Scientist: We have a nanobody against a bacterial type II toxin of the RelE/ParE family, both chains numbered sequentially.

Target: MRPIQKLELVLTDTAKSDLRAIGKFIAKDNPKAASDFMLELVNKLFSLAENGVTGPSRDHVRKNFRGFPYRNRCFYFWSIDNQMVVVRILDGHQDIASQDFPTTYS

Starting nanobody: QVQLQESGGGLVQAGGSLRLSCAVSGITIRYALMYWYRQAPGKQRELVAIIWLFDIPEYADSAKGRFTISRDNTKNTVYLQMDNLKPEDTAVYYCNARTLRGEYWGQGTQVTVSS

Backbone model:
């Protein structure tokens, strides 16, 4: 039996834009709080990828879409191949059903 | 022990280029926010550039289009490529790292741009 493989963390352009917007908004009032929060979010994402959110099944990669709440935000991501692909980083109270995500069932 | 060591400063003619390096030991920059600041004599220290996680750069208005921040995680080093230098870029340039454990500063490297 093989151990669970670490996933490569990848952010989409939209997720990078979300992350930048979070940092810039906080930094207007408190640059140290912005950097601390950004560090917490990103280190959590690396931890999720390294601890294995579970590699894709052979038939159900896209059904591994997940929302992970953290520090009043939510990470929305899925696994594909060896990657954890983060598509959005949003306020934790937003309804993911209202987002334009690819939804695949098999 | 965390150390940040800047290098690559010096005297350069206006319109010239310099590449600053910040070699980091004691922490990995992969998980850090890395900054370049500068301070001219008699002025407040000001931000020049940030490299956010996932290599997303940000620049102060004075640096846009002329300066490029980058990093090499395998060398644990951050760079500032400075092109089309002007006399007003004369300053001590400081590297700064922010991590979950704390904030760390280098000692600075002098950049002098002559007319």
């Amino acid at each position: 039996m093989r151990p669970i493989q670490k996933l490569e963390l990848v952010l989409t352009d939209t997720a990078k834009s979300d992350l930048r917007a979070i940092g810039k908004f906080i930094a207007k009032d408190n640059p140290k709080a912005a950097s601390d929060f950004m560090l917490e979010l990103v280190n959590k994402l690396f931890s999720l990828a390294e601890n294995g959110v579970t590699g894709p099944s052979r038939d159900h990669v896209r059904k591994n879409f997940r929302g992970f709440p953290y520090r009043n935000r939510c990470f929305y991501f899925w696994s594909i191949d060896n990657q954890m692909v983060v598509v959005r980083i949003l306020d934790g109270h937003q309804d993911i059903a209202s987002q334009d995500f690819p939804t695949t069932y098999s | 022990q965390v150390q940040l060591q800047e290098s690559g400063g010096g005297l350069v003619q206006a319109g010239g280029s310099l590449r600053l390096s910040c070699a980091v030991s004691g922490i990995t920059i992969r998980y850090a926010l890395m900054y370049w600041y500068r301070q001219a004599p008699g002025k407040q220290r000001e931000l020049v550039a940030i490299i956010w996680l996932f290599d997303i750069p940000e620049y102060a208005d004075s640096a846009k289009g002329r300066f490029t921040i980058s990093r090499d995680n395998t060398k644990n080093t951050v760079y500032l490529q400075m092109d089309n230098l002007k006399p007003e870029d004369t300053a001590v340039y400081y590297c700064n790292a922010r991590t979950l454990r704390g904030e760390y500063w280098g000692q600075g490297t002098q950049v002098t741009v002559s007319s």

How does it sit?

Colleague: Mostly along a target helix. In CDR1, Leu33 meets target Ser35 and Leu39, while Tyr31 rests on Phe46 and hydrogen-bonds to Glu50. In CDR2, Trp52, Leu53 and Phe54 cover a hydrophobic patch, and Glu58 pairs with target Arg20. CDR3 adds Arg98 and Leu100. All structures and outcomes here are computational predictions, not measurements.

Scientist: If we make T99V/L100W in CDR3, do we lose affinity?

Colleague: No, predicted affinity is about the same. Position 99 only grazes target Leu39 either way. Trp100 keeps leucine's contacts with target Leu39 and Glu40 but loses Asn43, so the bulk brings no evident benefit. The parent sequence stays.

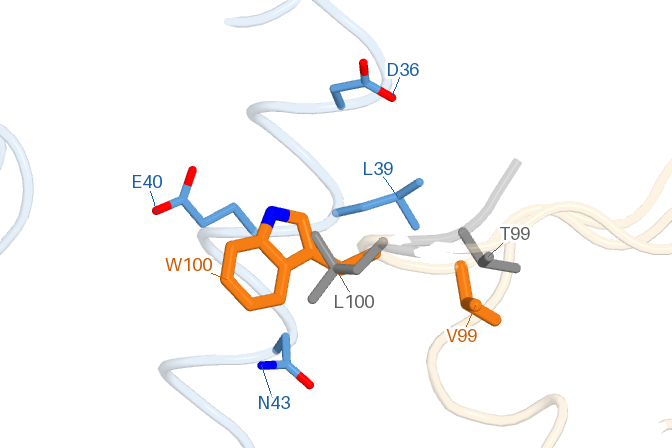
T99V/L100W near target Leu39, Glu40 and Asn43, with old side chains gray, new ones orange and target residues blue. The close-ups each come from a single predicted structure, whose polar contacts are dashed; the description keeps to bonds found in a majority of the models.

Scientist: Does F54Y/E58N compromise recognition of the target?

Colleague: Yes, predicted recognition suffers, and no reliable pose emerges. Phe54 lies against target Leu9, Leu11, Val42 and Phe46, where a hydroxyl may fit poorly, and neutral Asn58 cannot keep the salt bridge to Arg20. Either could matter.

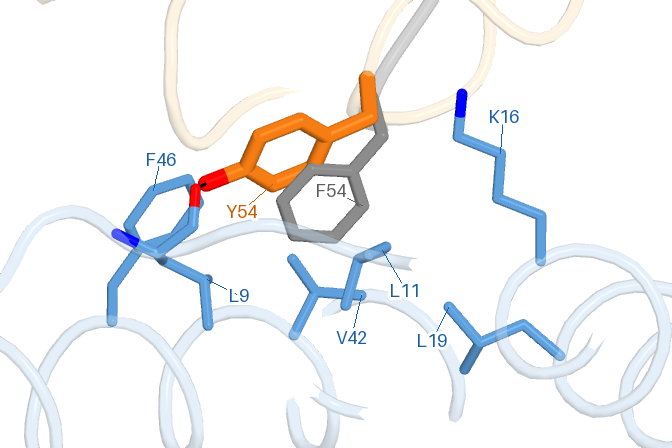
F54Y beside target Leu9, Leu11, Val42 and Phe46.

Scientist: Is Y35S/L100S expected to be affinity-enhancing or affinity-reducing?

Colleague: Expected to be reducing, with the pose uncertain. The nanobody's Tyr35 only brushes the target's Ser35, but Leu100 covers target Leu39, Glu40 and Asn43. A small, polar serine probably cannot replace that cover.

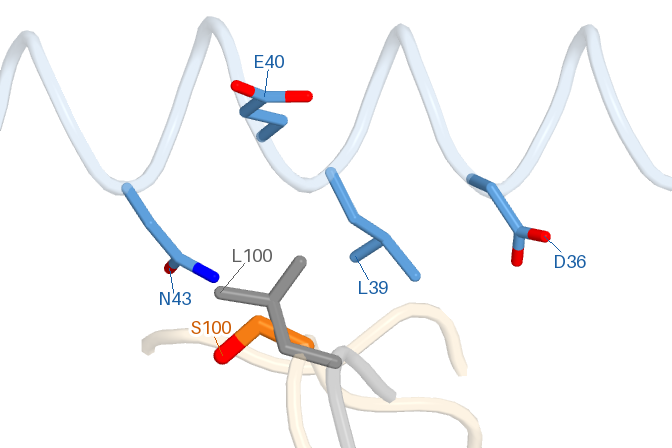
L100S beside target Leu39, Glu40 and Asn43.

Scientist: Briefly: F54A/T99F and binding?

Colleague: The pair sharply impairs predicted binding, leaving no dependable pose. Alanine removes the ring from the target's hydrophobic patch, while phenylalanine adds bulk where Thr99 hardly reaches the target. Their effects cannot be separated.

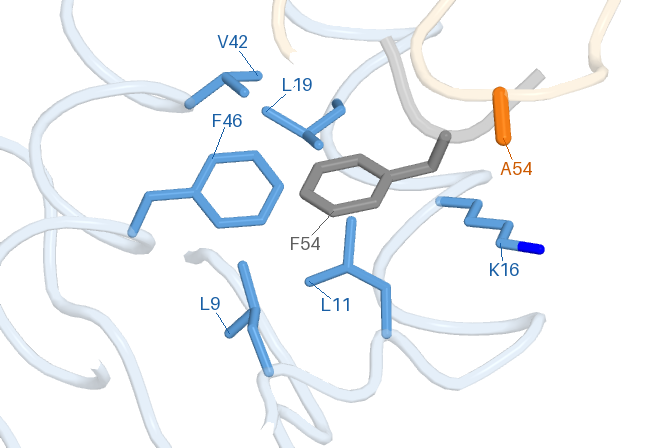
F54A beside target Leu9, Leu11, Val42 and Phe46.

Scientist: If we make R30F/Y31G, do we lose affinity?

Colleague: Yes, predicted affinity falls, and the placement is unclear. Arg30 only skims target Phe46, but glycine gives up Tyr31's packing there and its hydrogen bond to Glu50. It may also loosen CDR1.

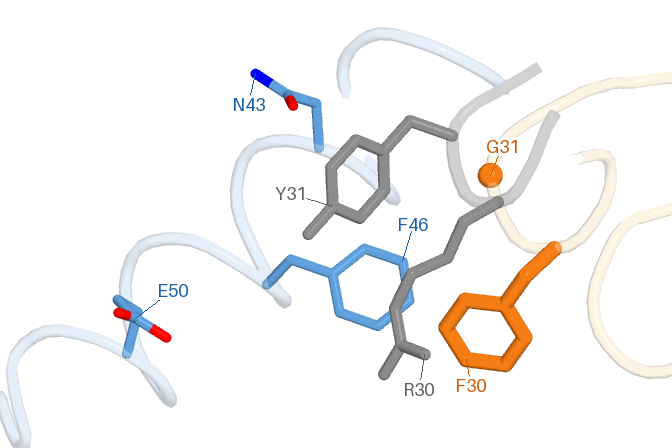
R30F/Y31G near target Asn43, Phe46 and Glu50.

Scientist: Does F54Q/T99V compromise recognition?

Colleague: No, predicted recognition is essentially unaffected. Gln54 makes no lasting contact, and Pro57 loses its backbone hydrogen bond to target Arg20. But Leu53 picks up target Leu11 and Phe46, perhaps compensating, so the ring at 54 is not indispensable. Val99 stays peripheral, and we still have the starting sequence as parent.

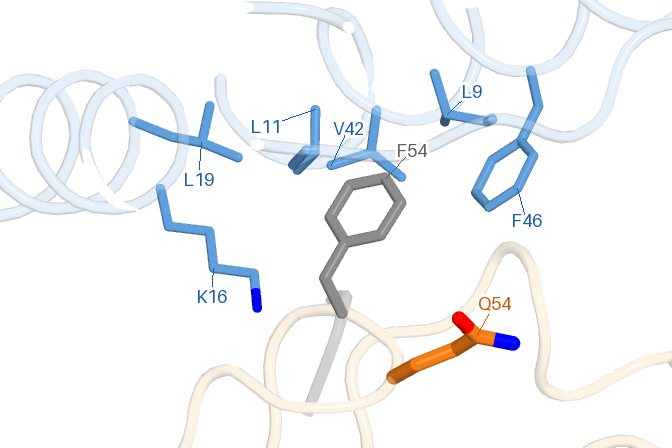
F54Q beside target Leu9, Leu11, Val42 and Phe46.

Scientist: Is R30K/L33I expected to enhance or reduce affinity?

Colleague: Expected to enhance it. Lys30 settles against target Phe46, which arginine only skimmed. Ile33 keeps leucine's contacts with target Ser35 and Leu39, and Trp52 now reaches that serine too. The fit seems snugger, though neither replacement can take sole credit. This becomes the parent sequence.

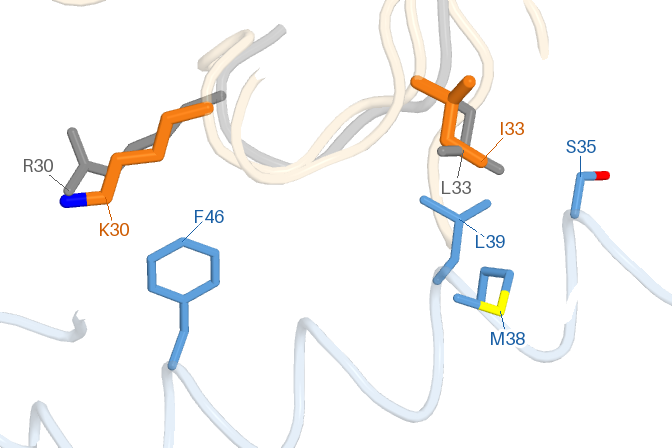
R30K/L33I near target Ser35, Leu39 and Phe46.

Scientist: Briefly: R98I/T99V and binding?

Colleague: Predicted binding is badly impaired, with no trustworthy pose. Arg98 sits near the like charge of target Lys32, but it hydrogen-bonds to Ser35, which isoleucine's side chain cannot do. Since earlier steps tolerate Val99, Ile98 is the likelier cause.

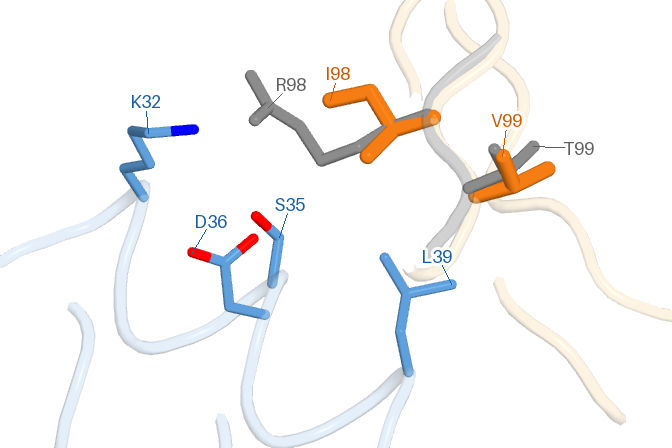
R98I/T99V laid onto the parent's pose, near target Lys32, Ser35, Asp36 and Leu39.

Scientist: If we make T99I/L100G, do we lose affinity?

Colleague: Yes, predicted affinity falls steeply, and the pose is unresolved. Glycine strips away the side chain covering target Leu39, Glu40 and Asn43. With the serine and tryptophan results, that suggests position 100 needs a sizeable nonpolar group, though Ile99 may contribute.

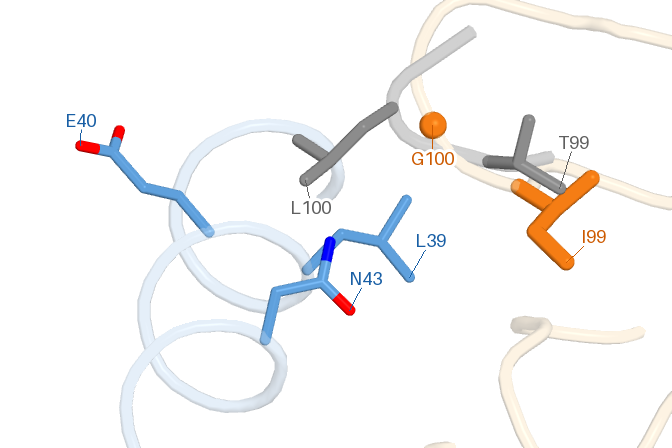
T99I/L100G near target Leu39, Glu40 and Asn43.

Scientist: Does P57T/R98Y compromise recognition?

Colleague: No, modelled recognition is about level. Tyr98 removes the like-charge pairing, lies against target Lys32, Ser35, Asp36 and Leu39, and hydrogen-bonds to Asp36. Thr57 makes a backbone hydrogen bond to target Arg20, which proline now hardly contacts. Losses elsewhere, including Lys30 on target Phe46, may offset these gains. The parent sequence stays.

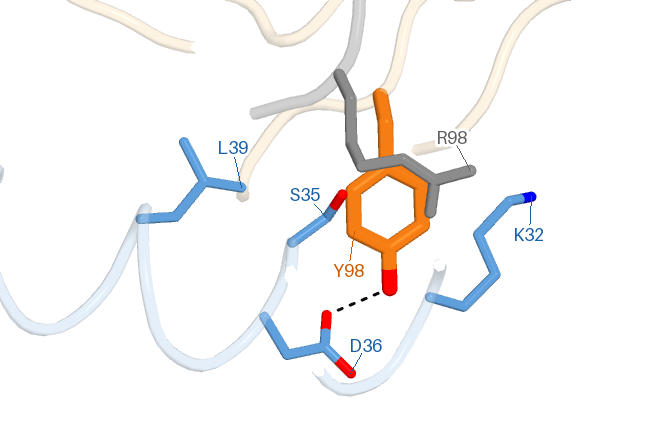
R98Y beside target Lys32, Ser35, Asp36 and Leu39.

Scientist: Is L53F/R98K expected to be affinity-enhancing or affinity-reducing?

Colleague: Expected to be strongly enhancing. Phe53 keeps leucine's contacts with target Leu39 and Val42 and adds Met38, as a broad ring might on a hydrophobic surface. Lys98 retains the hydrogen bond to target Ser35, packs against Leu39, and trades arginine's closeness to Lys32 for a salt bridge with Asp36. In CDR1, Lys30 now pairs with target Glu50, and Tyr31 gains packing on Glu50 and a backbone hydrogen bond to Asn43. Both replacements enter the parent sequence.

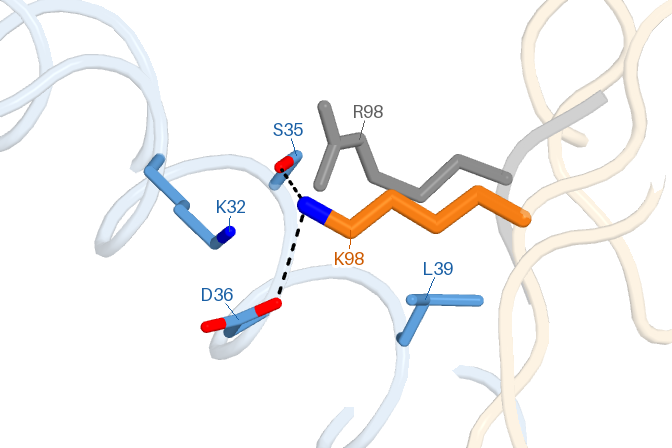
R98K beside target Lys32, Ser35, Asp36 and Leu39.

Scientist: Briefly: Y35F/F53I and binding?

Colleague: A large predicted impairment. Ile53 holds only target Val42, losing Met38 and Leu39, and Phe35 loses tyrosine's faint contact. CDR1's newly gained contacts go too, suggesting that the two loops seat together.

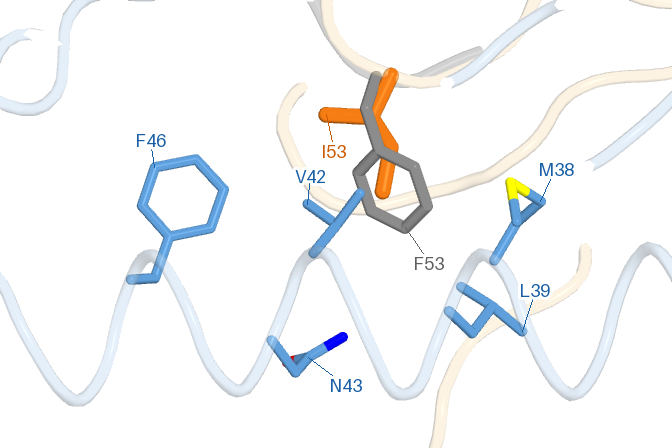
F53I beside target Met38, Leu39 and Val42.

Scientist: If we make I33L/K98V, do we lose affinity?

Colleague: Yes, computed affinity drops greatly. Leu33 touches the same target residues as isoleucine, although Trp52 slips off target Ser35. Val98, short and nonpolar, loses both the hydrogen bond to that serine and the salt bridge to Asp36, plausibly the greater cost.

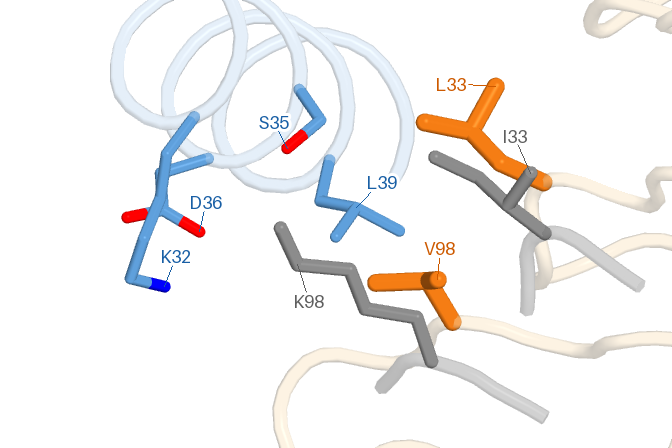
I33L/K98V near target Ser35, Asp36 and Leu39.

Scientist: Does F54Y/L100I compromise recognition?

Colleague: Yes, severely, in the prediction. Tyr54 keeps target Leu11 but loses Leu9 and Val42. Ile100, branched nearer the backbone, only grazes the target residues leucine covers, so shape may matter as much as hydrophobicity. Lys30's salt bridge also disappears.

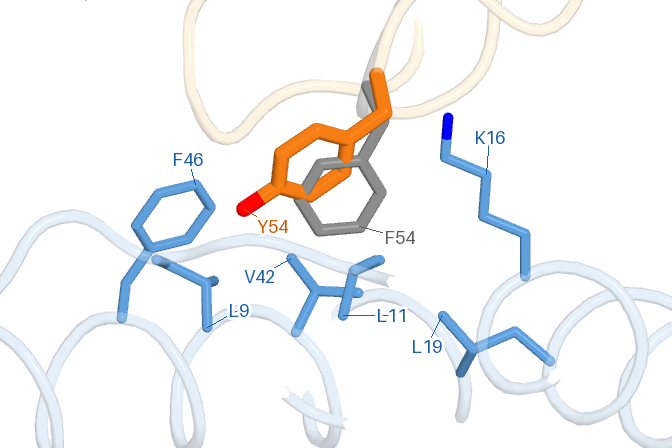
F54Y beside target Leu9, Leu11 and Val42.

Scientist: Is K30H/I33H expected to enhance or reduce affinity?

Colleague: Expected to reduce it greatly, with no convincing pose. Histidine, mostly uncharged, is probably a poor substitute for Lys30 opposite target Glu50, and it puts a polar ring where Ile33 meets target Leu39.

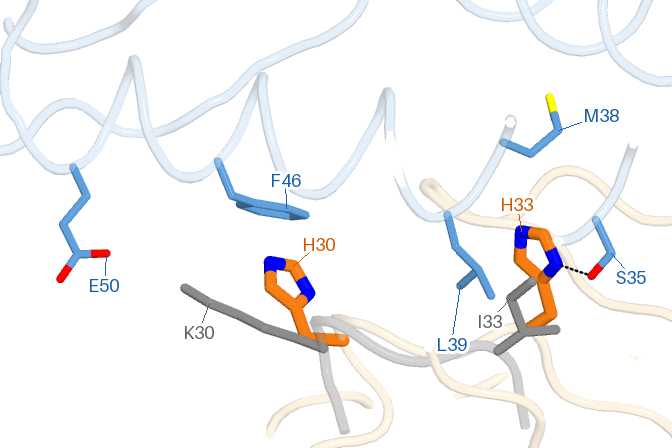
K30H/I33H near target Ser35, Leu39, Phe46 and Glu50.

Scientist: Briefly: Y35M/F53L and binding?

Colleague: Predicted binding is much weaker. Leu53 keeps target Leu39 and Val42 but loses Met38, and the nanobody's Met35 finds no stable contact. Glu58 regains its salt bridge to target Arg20, yet CDR1 loses the one to Glu50 and its backbone bond to Asn43. This echoes Y35F/F53I, but both steps also remove Tyr35, so the ring at 53 is not isolated.

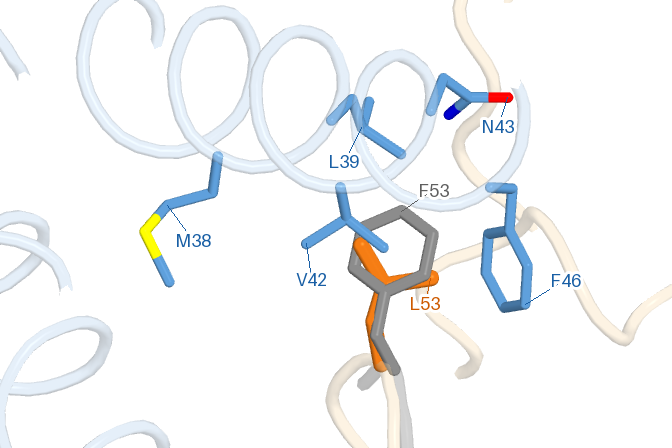
F53L beside target Met38, Leu39 and Val42.

Scientist: Which design comes out best?

Colleague: The one carrying R30K/L33I/L53F/R98K. It is predicted to bind far better than the start, with moderate confidence in its interface.

Final nanobody: QVQLQESGGGLVQAGGSLRLSCAVSGITIKYAIMYWYRQAPGKQRELVAIIWFFDIPEYADSAKGRFTISRDNTKNTVYLQMDNLKPEDTAVYYCNAKTLRGEYWGQGTQVTVSS

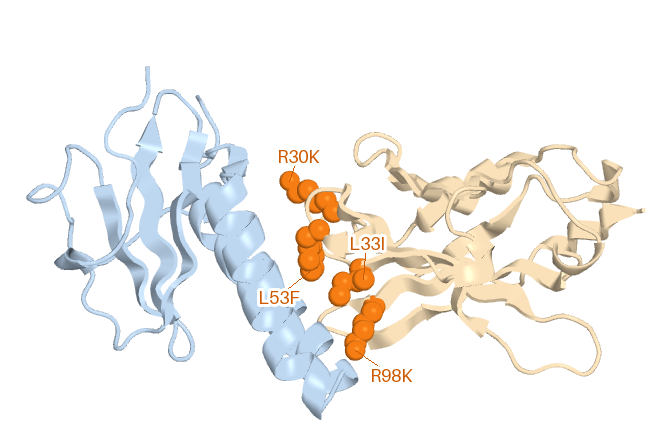
The final complex, target pale blue and nanobody pale orange, with side chains that differ from the start as orange spheres.

Scientist: So what does this target want from a binder?

Colleague: The predictions favor a hydrophobic center flanked by charge pairs. Ile33, Trp52, Phe53 and Leu100 cover the target helix around Met38, Leu39 and Val42, and Phe54 extends onto Leu9 and Leu11. Lysines at 30 and 98 pair with target Glu50 and Asp36, while Tyr31 holds Asn43, Phe46 and Glu50.

They disfavor small residues at 31 and 100, isoleucine at 100, aliphatic ones at 53 and 98, tyrosine or alanine at 54, histidines at 30 and 33, and replacing Tyr35. Since every step pairs two replacements, these single-position preferences remain inferences.